# Mutating a nanobody against a J domain-containing protein

The target is a J domain-containing protein from Pentapetalae: MLELDKNYEIQDENLERKYKDWQKKLHPDLVHSKSQREREYAAEQSARVIEAYRTLTNPLSRAIYILKLEGIDVNEEETVSDPELLTEIMEIREAVEDAADSKALNEILSPVQEKLIQWSMSFANTFRNQKFDEALNCIRRMTYYDRVNKEIMKKL

The starting nanobody, numbered sequentially like the target: QVQLVEYGGGSVQAGGYLRLSCVASGSISSIKAFGWYRQAPGKERELVASIGRGGSTGYADSVKGRFTISRDNAKNTVYLQMNSLKPEDTAVYYCAAATSFFFTADYWGQGTQVTVSS

Modelled complex:
Amino acid sequence: MLELDKNYEIQDENLERKYKDWQKKLHPDLVHSKSQREREYAAEQSARVIEAYRTLTNPLSRAIYILKLEGIDVNEEETVSDPELLTEIMEIREAVEDAADSKALNEILSPVQEKLIQWSMSFANTFRNQKFDEALNCIRRMTYYDRVNKEIMKKL
Amino acid sequence: QVQLVEYGGGSVQAGGYLRLSCVASGSISSIKAFGWYRQAPGKERELVASIGRGGSTGYADSVKGRFTISRDNAKNTVYLQMNSLKPEDTAVYYCAAATSFFFTADYWGQGTQVTVSS
């Protein structure tokens, strides 16, 4: 769908532009077809573009997808033995539980997304250099931050 | 758009130090993280250090303890302090910025040469 190579470091501006260009081509106003079949096809293709875009714009999902293209399956149940990380995650979850409003939640969310970005940059680097064991370690850490990211988004 | 300009490259003897700076302009408020990358001739570009908006840092194993990334939000500048330089640190150093949650460096500087002679 989006013809992207295995390079994890795809520039987001180009990806967003491609996504918007595809949406313009598939937008109902531009496919004001007379037939129901043509409208259904356009809606189906728009849904596929949206799904692909969401996969490629989530750091963890994209990293897992790219490793699968190399024939590497990710076991998301594996953990990293890192007491400092586990303590950090536990403290974040406590703050989320204590948050009184969406302003407090967004203040917690921003650092979490920042960590996801930094670990995804490390993933892209280790993947490009074919250090797949290190790339998997990056994914293990991203998994913790992604879970908390989703927990926060649910409360917003 | 974001523009990045690197400064501070040059030649230095092994064991020396350099400080690189990267000045950002344009849509700076959209920047979520900065990275310093390097590329030696004939090698793949590698991430050396990263810093998030909130100041969280990360380093490649090859530079831990020798390099320090920092930022000055008032000057929209990111620094790389490079101590105990080795000949293998010789490379073009690039500043990069990530502006979206999509996690890849979206913008790149033109690079600055660092040469470490033995």

All structures and binding effects here come from prediction, so they are plausible guesses and not measurements.

## S50→A and F102→Y

In the starting nanobody, our first parent, S50 in CDR2 hydrogen-bonds to target Q118, and F102 in CDR3 rests against target D12 and T57. The variant is predicted to bind worse. The model cannot place it confidently, so either the lost serine hydroxyl or the added tyrosine one could be responsible.

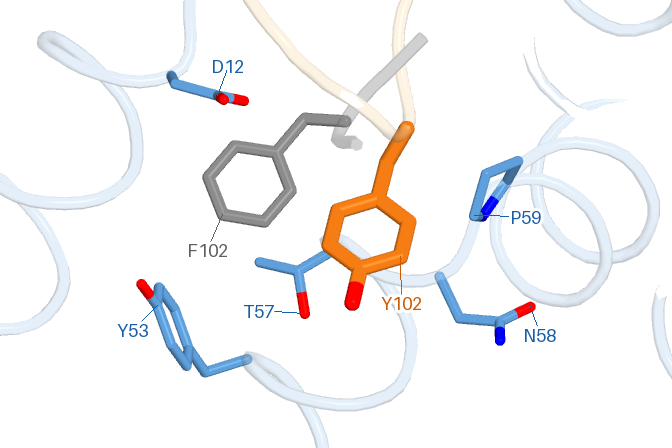
F102→Y near target D12, T57 and P59, with the old side chain gray, the new one orange and target residues blue. Here and below, any dashes link polar atoms that lie close in one sampled model; the description keeps to bonds found in a majority of the models.

## S50→D and S100→R

S50 bonds to target Q118, while S100 in CDR3 bonds to target D12. Predicted affinity is about unchanged, and the parent stays. D50 keeps the bond and R100 forms a salt bridge with D12, but binder F101 loses target L116. The new polar contacts may simply replace the old.

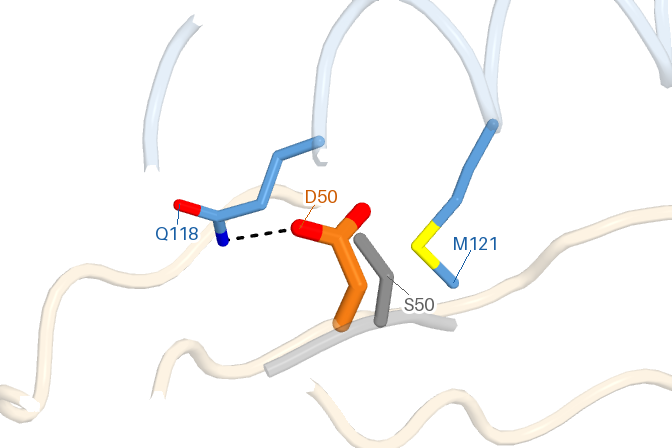
S50→D beside target Q118 and M121.

## Y107→L

Y107 in CDR3 has no consistent contact with the target. The variant scores level with the parent and is not kept. Leucine makes no lasting contact either, suggesting that this position contributes little.

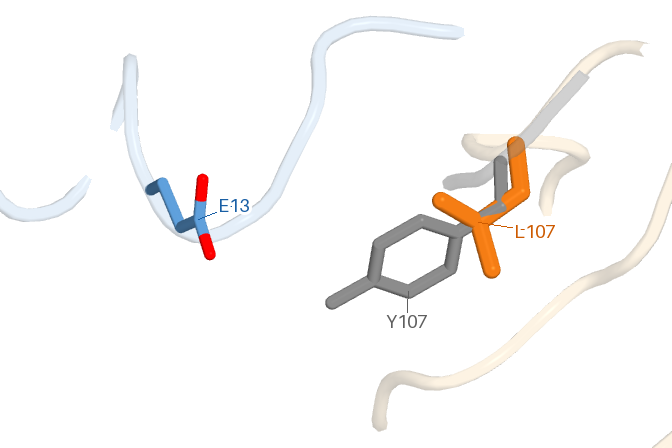
Y107→L with target E13.

## F101→G and F102→N

These CDR3 rings both lie on the target, F101 against P59, Q113 and L116, and F102 against D12 and T57. Predicted affinity rises sharply, and this becomes the parent. G101 only grazes target D12, while N102 makes a backbone hydrogen bond to it. Binder S56 and S100 each give up a bond, to target Q118 and D12 respectively. Perhaps a slimmer, more flexible loop settles better here, though the mutations cannot be credited separately.

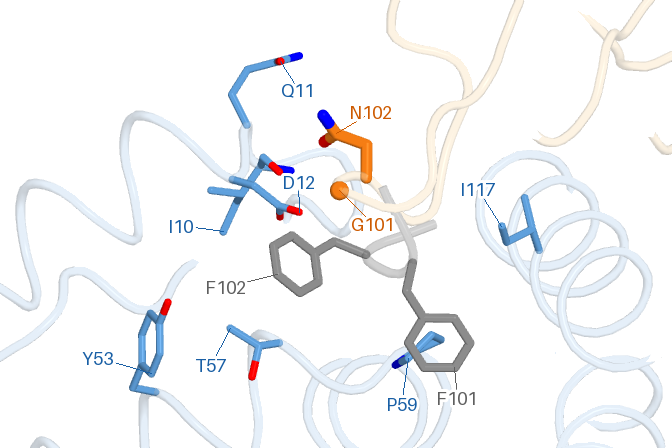
F101→G and F102→N near target D12, T57, P59 and I117.

## G52→L and G54→K

In CDR2, G52 brushes target E114 and Q118, and G54 makes a backbone hydrogen bond to E114. By the model, the variant is far less likely to bind. No reliable complex emerges. Either large side chain could crowd a loop lying so close to the target helix.

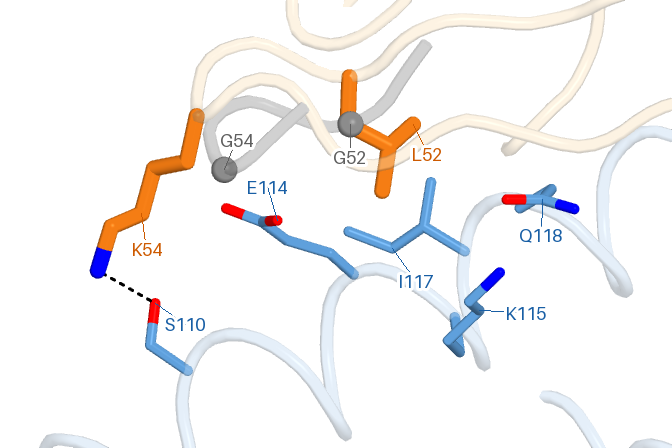
G52→L and G54→K along target E114, K115 and Q118.

## K32→D and T99→P

K32 in CDR1 leans on target I117, which T99 in CDR3 just reaches. This variant scores far below the parent. Its placement is uncertain. Aspartate shortens the side chain and reverses its charge, while proline constrains the backbone, and either could unsettle the loops.

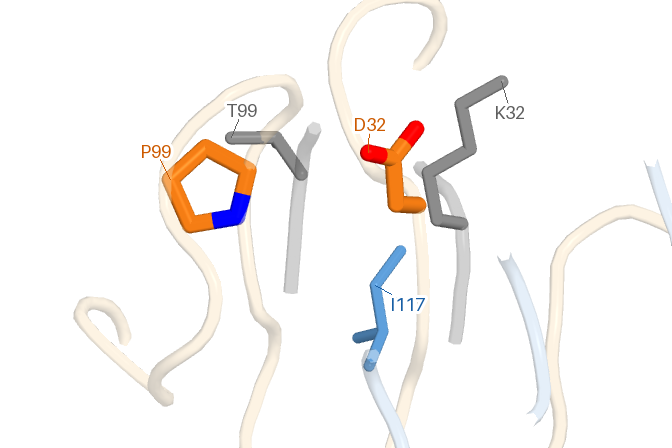
K32→D and T99→P around target I117.

## I51→F and G101→N

Binder I51 in CDR2 makes marginal contact with target Q118, as G101 does with target D12. Predicted affinity drops steeply. Without a dependable structure the cause stays open, though both mutations add bulk where room may be limited.

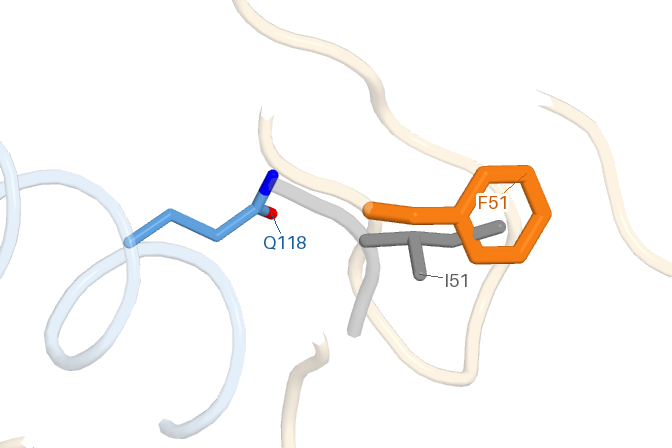
I51→F beside target Q118.

## G52→H

Binder G52, which skims target E114 and Q118, now changes alone. The variant is predicted to bind much worse. The model finds no convincing arrangement, plausibly because a ring cannot fit between CDR2 and the helix.

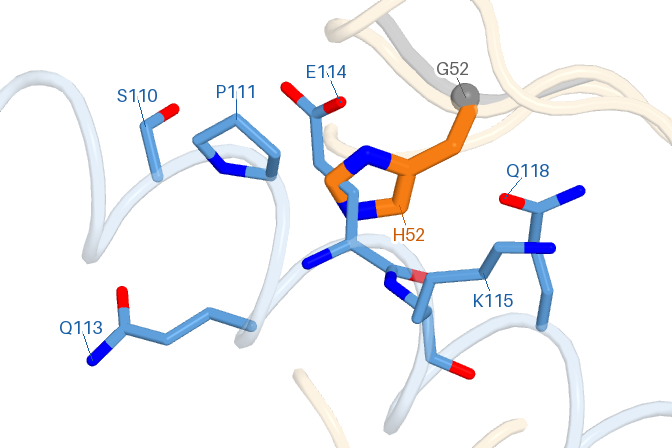
G52→H laid onto the parent's pose, near target E114, K115 and Q118.

## G54→T and S56→T

Binder G54 has its backbone bond to target E114. Nearby, S56 bonds to target K115 and makes a backbone bond with Q118. The variant scores above the parent and replaces it.

Both backbone bonds survive, and both threonines hydrogen-bond to E114. T54 also packs against it, while T56 reaches target P111 and adds a bond to Q118. Elsewhere, binder T57 gains a backbone bond to K115, and binder Y37 meets target N125 as L47 loses its bond there. Threonine probably suits this surface by offering the glutamate a hydroxyl, with a methyl for packing.

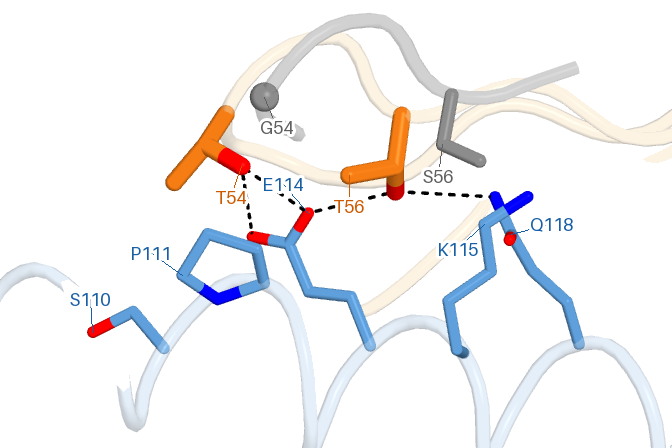
G54→T and S56→T against target P111, E114, K115 and Q118.

## G101→D and T104→N

In CDR3, G101 grazes target D12, and T104 sits against target Y8, E9 and A124. Predicted affinity falls, so the parent stays. N104 bonds to E9 but leaves Y8, and binder Y37 and F103 lose target N125 and R62 respectively. D101 brings a negative charge near D12 without gaining contact, a possible but unisolated cost.

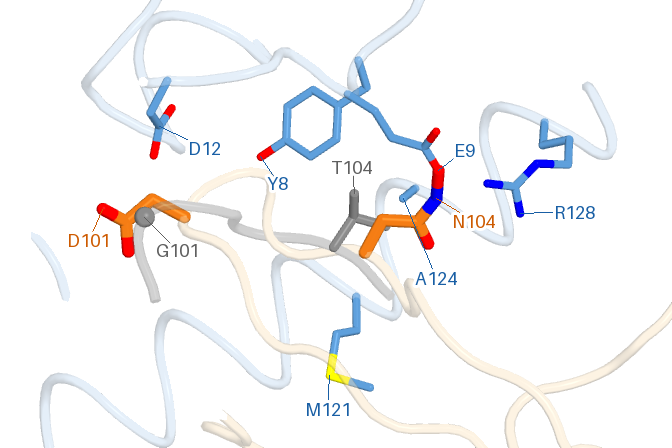
G101→D and T104→N near target Y8, E9, D12 and A124.

## A98→V

A98 in CDR3 only just reaches target I117 and M121. The variant is predicted to bind better and is carried forward. Valine packs against M121, as binder S50 now does too. Binder T56 trades P111 and a bond to Q118 for packing on E114 and K115. The extra methyls likely fill a small hydrophobic gap.

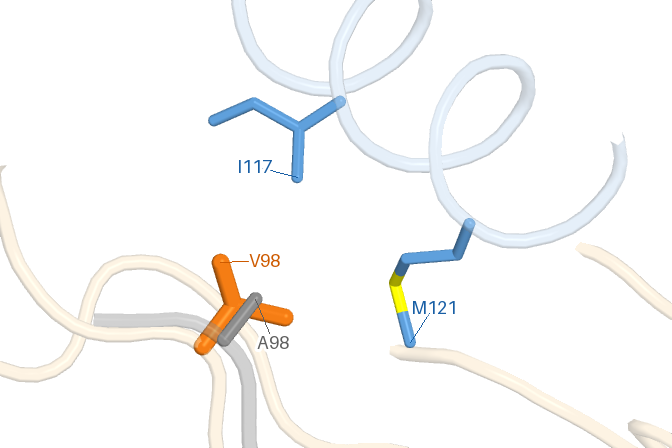
A98→V facing target I117 and M121.

## G35→L and T56→V

G35 in CDR1 lightly touches target M121, while binder T56 bonds to E114 and Q118 and lies against K115. The variant scores far below the parent. The nanobody docks differently, with L35 brushing I117 and V56 keeping only packing and a backbone bond at E114. Added bulk at 35 or the missing hydroxyl at 56 could explain the shift.

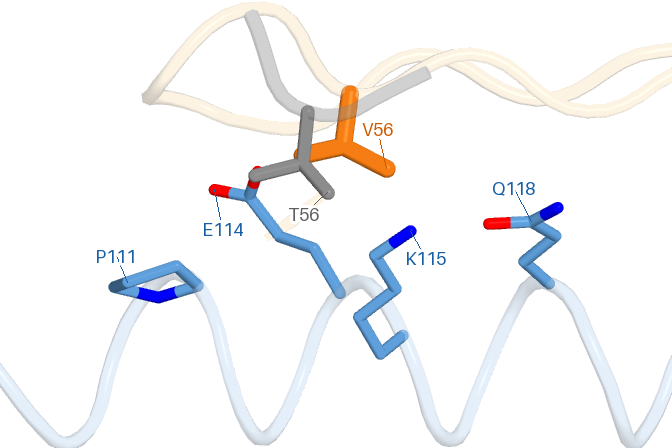
T56→V near target E114, K115 and Q118.

## K32→F and S50→T

Binder K32 rests on target I117, and S50 on target M121. Predicted affinity falls a long way. T50 retains M121 and bonds to Q118, whereas F32 finds no stable partner. That points tentatively to position 32, but the contacts hardly explain so large a drop.

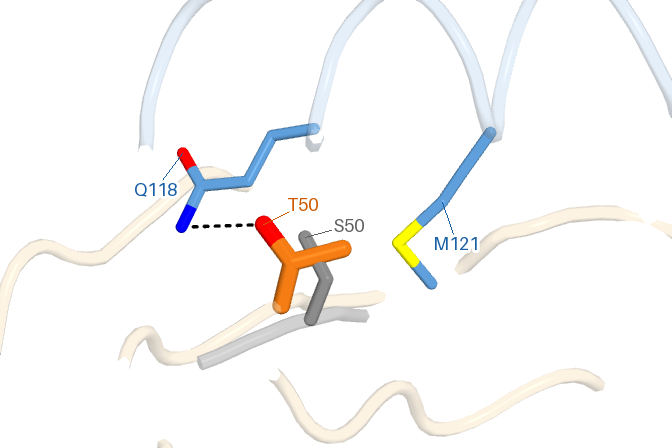
S50→T beside target Q118 and M121.

## G35→R and T104→N

Binder G35 grazes target M121, and T104 contacts target E9 and A124. By the model, binding becomes much less likely. The nanobody adopts another pose, with R35 salt-bridged to target E91 and N104 just reaching K115. Both variants that enlarge G35 move the nanobody, suggesting little room there, although neither changes it alone.

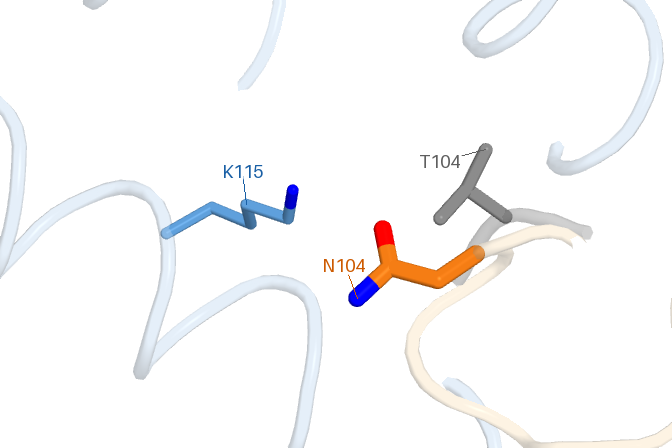
T104→N near target K115, with the old binder laid onto the variant's pose.

## G52→S

Binder G52, still skimming target E114 and Q118, receives a small polar side chain. The variant is predicted to bind far worse. It cannot be docked with confidence. Since serine fares like histidine, the position probably needs glycine's minimal size or backbone freedom.

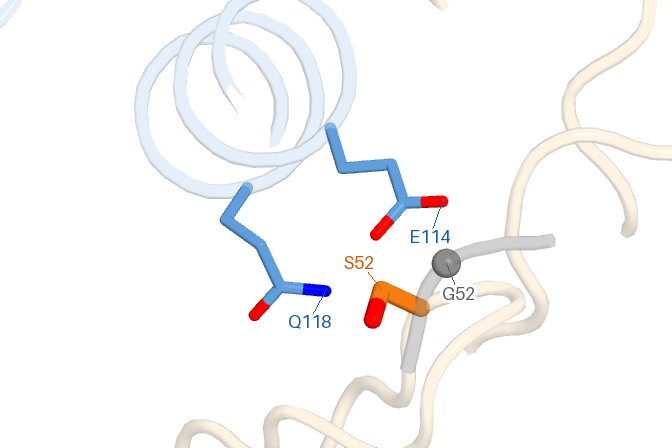
G52→S beside target E114 and Q118.

## G58→L and T104→D

G58 in CDR2 has slight contact with target Q118, and binder T104 lies on target E9 and A124. Predicted affinity rises, making this the new parent.

L58 packs against target Q118 and W119. D104 keeps the threonine's contacts and forms a salt bridge with target R128, despite the like charge of nearby E9. Binder S50 gains bonds to Q118 and V98 reaches I117, while T56 loses packing on E114 and F103 a backbone bond to target S120. Both the added nonpolar surface and the charge pair may help.

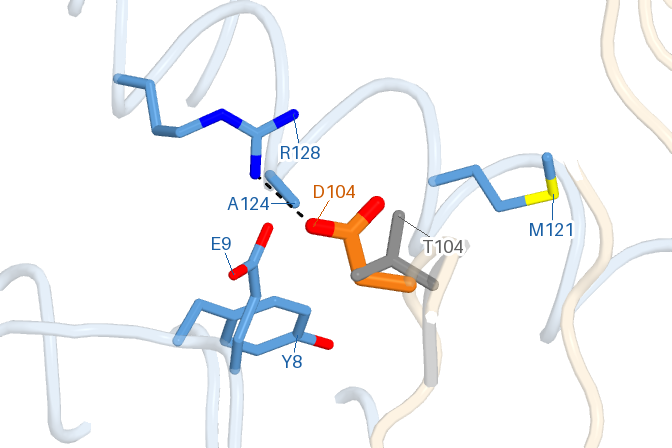
T104→D among target E9, A124 and R128.

## The final design

The best design carries G54→T, S56→T, G58→L, A98→V, F101→G, F102→N and T104→D. It is predicted to bind far better than the start, with a confidently modelled interface.

Its sequence: QVQLVEYGGGSVQAGGYLRLSCVASGSISSIKAFGWYRQAPGKERELVASIGRTGTTLYADSVKGRFTISRDNAKNTVYLQMNSLKPEDTAVYYCAAVTSGNFDADYWGQGTQVTVSS

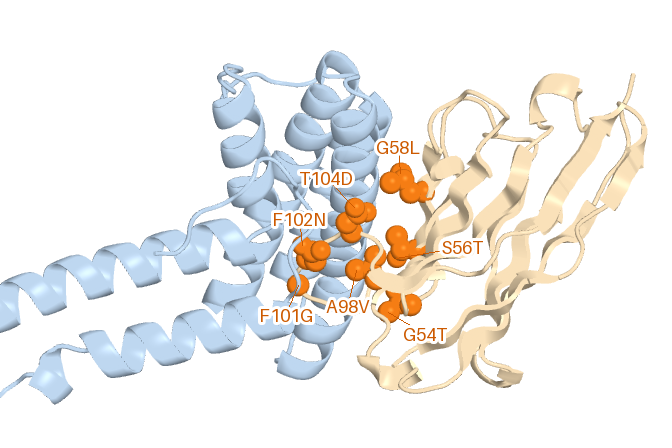
The final complex, with the target pale blue, the binder pale orange and side chains that differ from the start as orange spheres.

## What this target wants

The predictions favor a binder that follows the target helix from E114 to N129. Target E114 and Q118 take hydrogen bonds from the CDR2 backbone and small hydroxyl side chains at binder 50, 54 and 56. Target I117, W119 and M121 suit nonpolar partners, supplied by binder V98, L58 and framework Y37 and L47.

In CDR3, the model favors glycine and asparagine at 101 and 102 over the phenylalanine pair, while F103 remains against target Y8, P59 and R62. Aspartate at 104 appears to suit target R128.

Above all, the predictions favor keeping binder G52. On weaker evidence from paired mutations, they also argue against enlarging G35, replacing K32, or putting asparagine or aspartate at 101.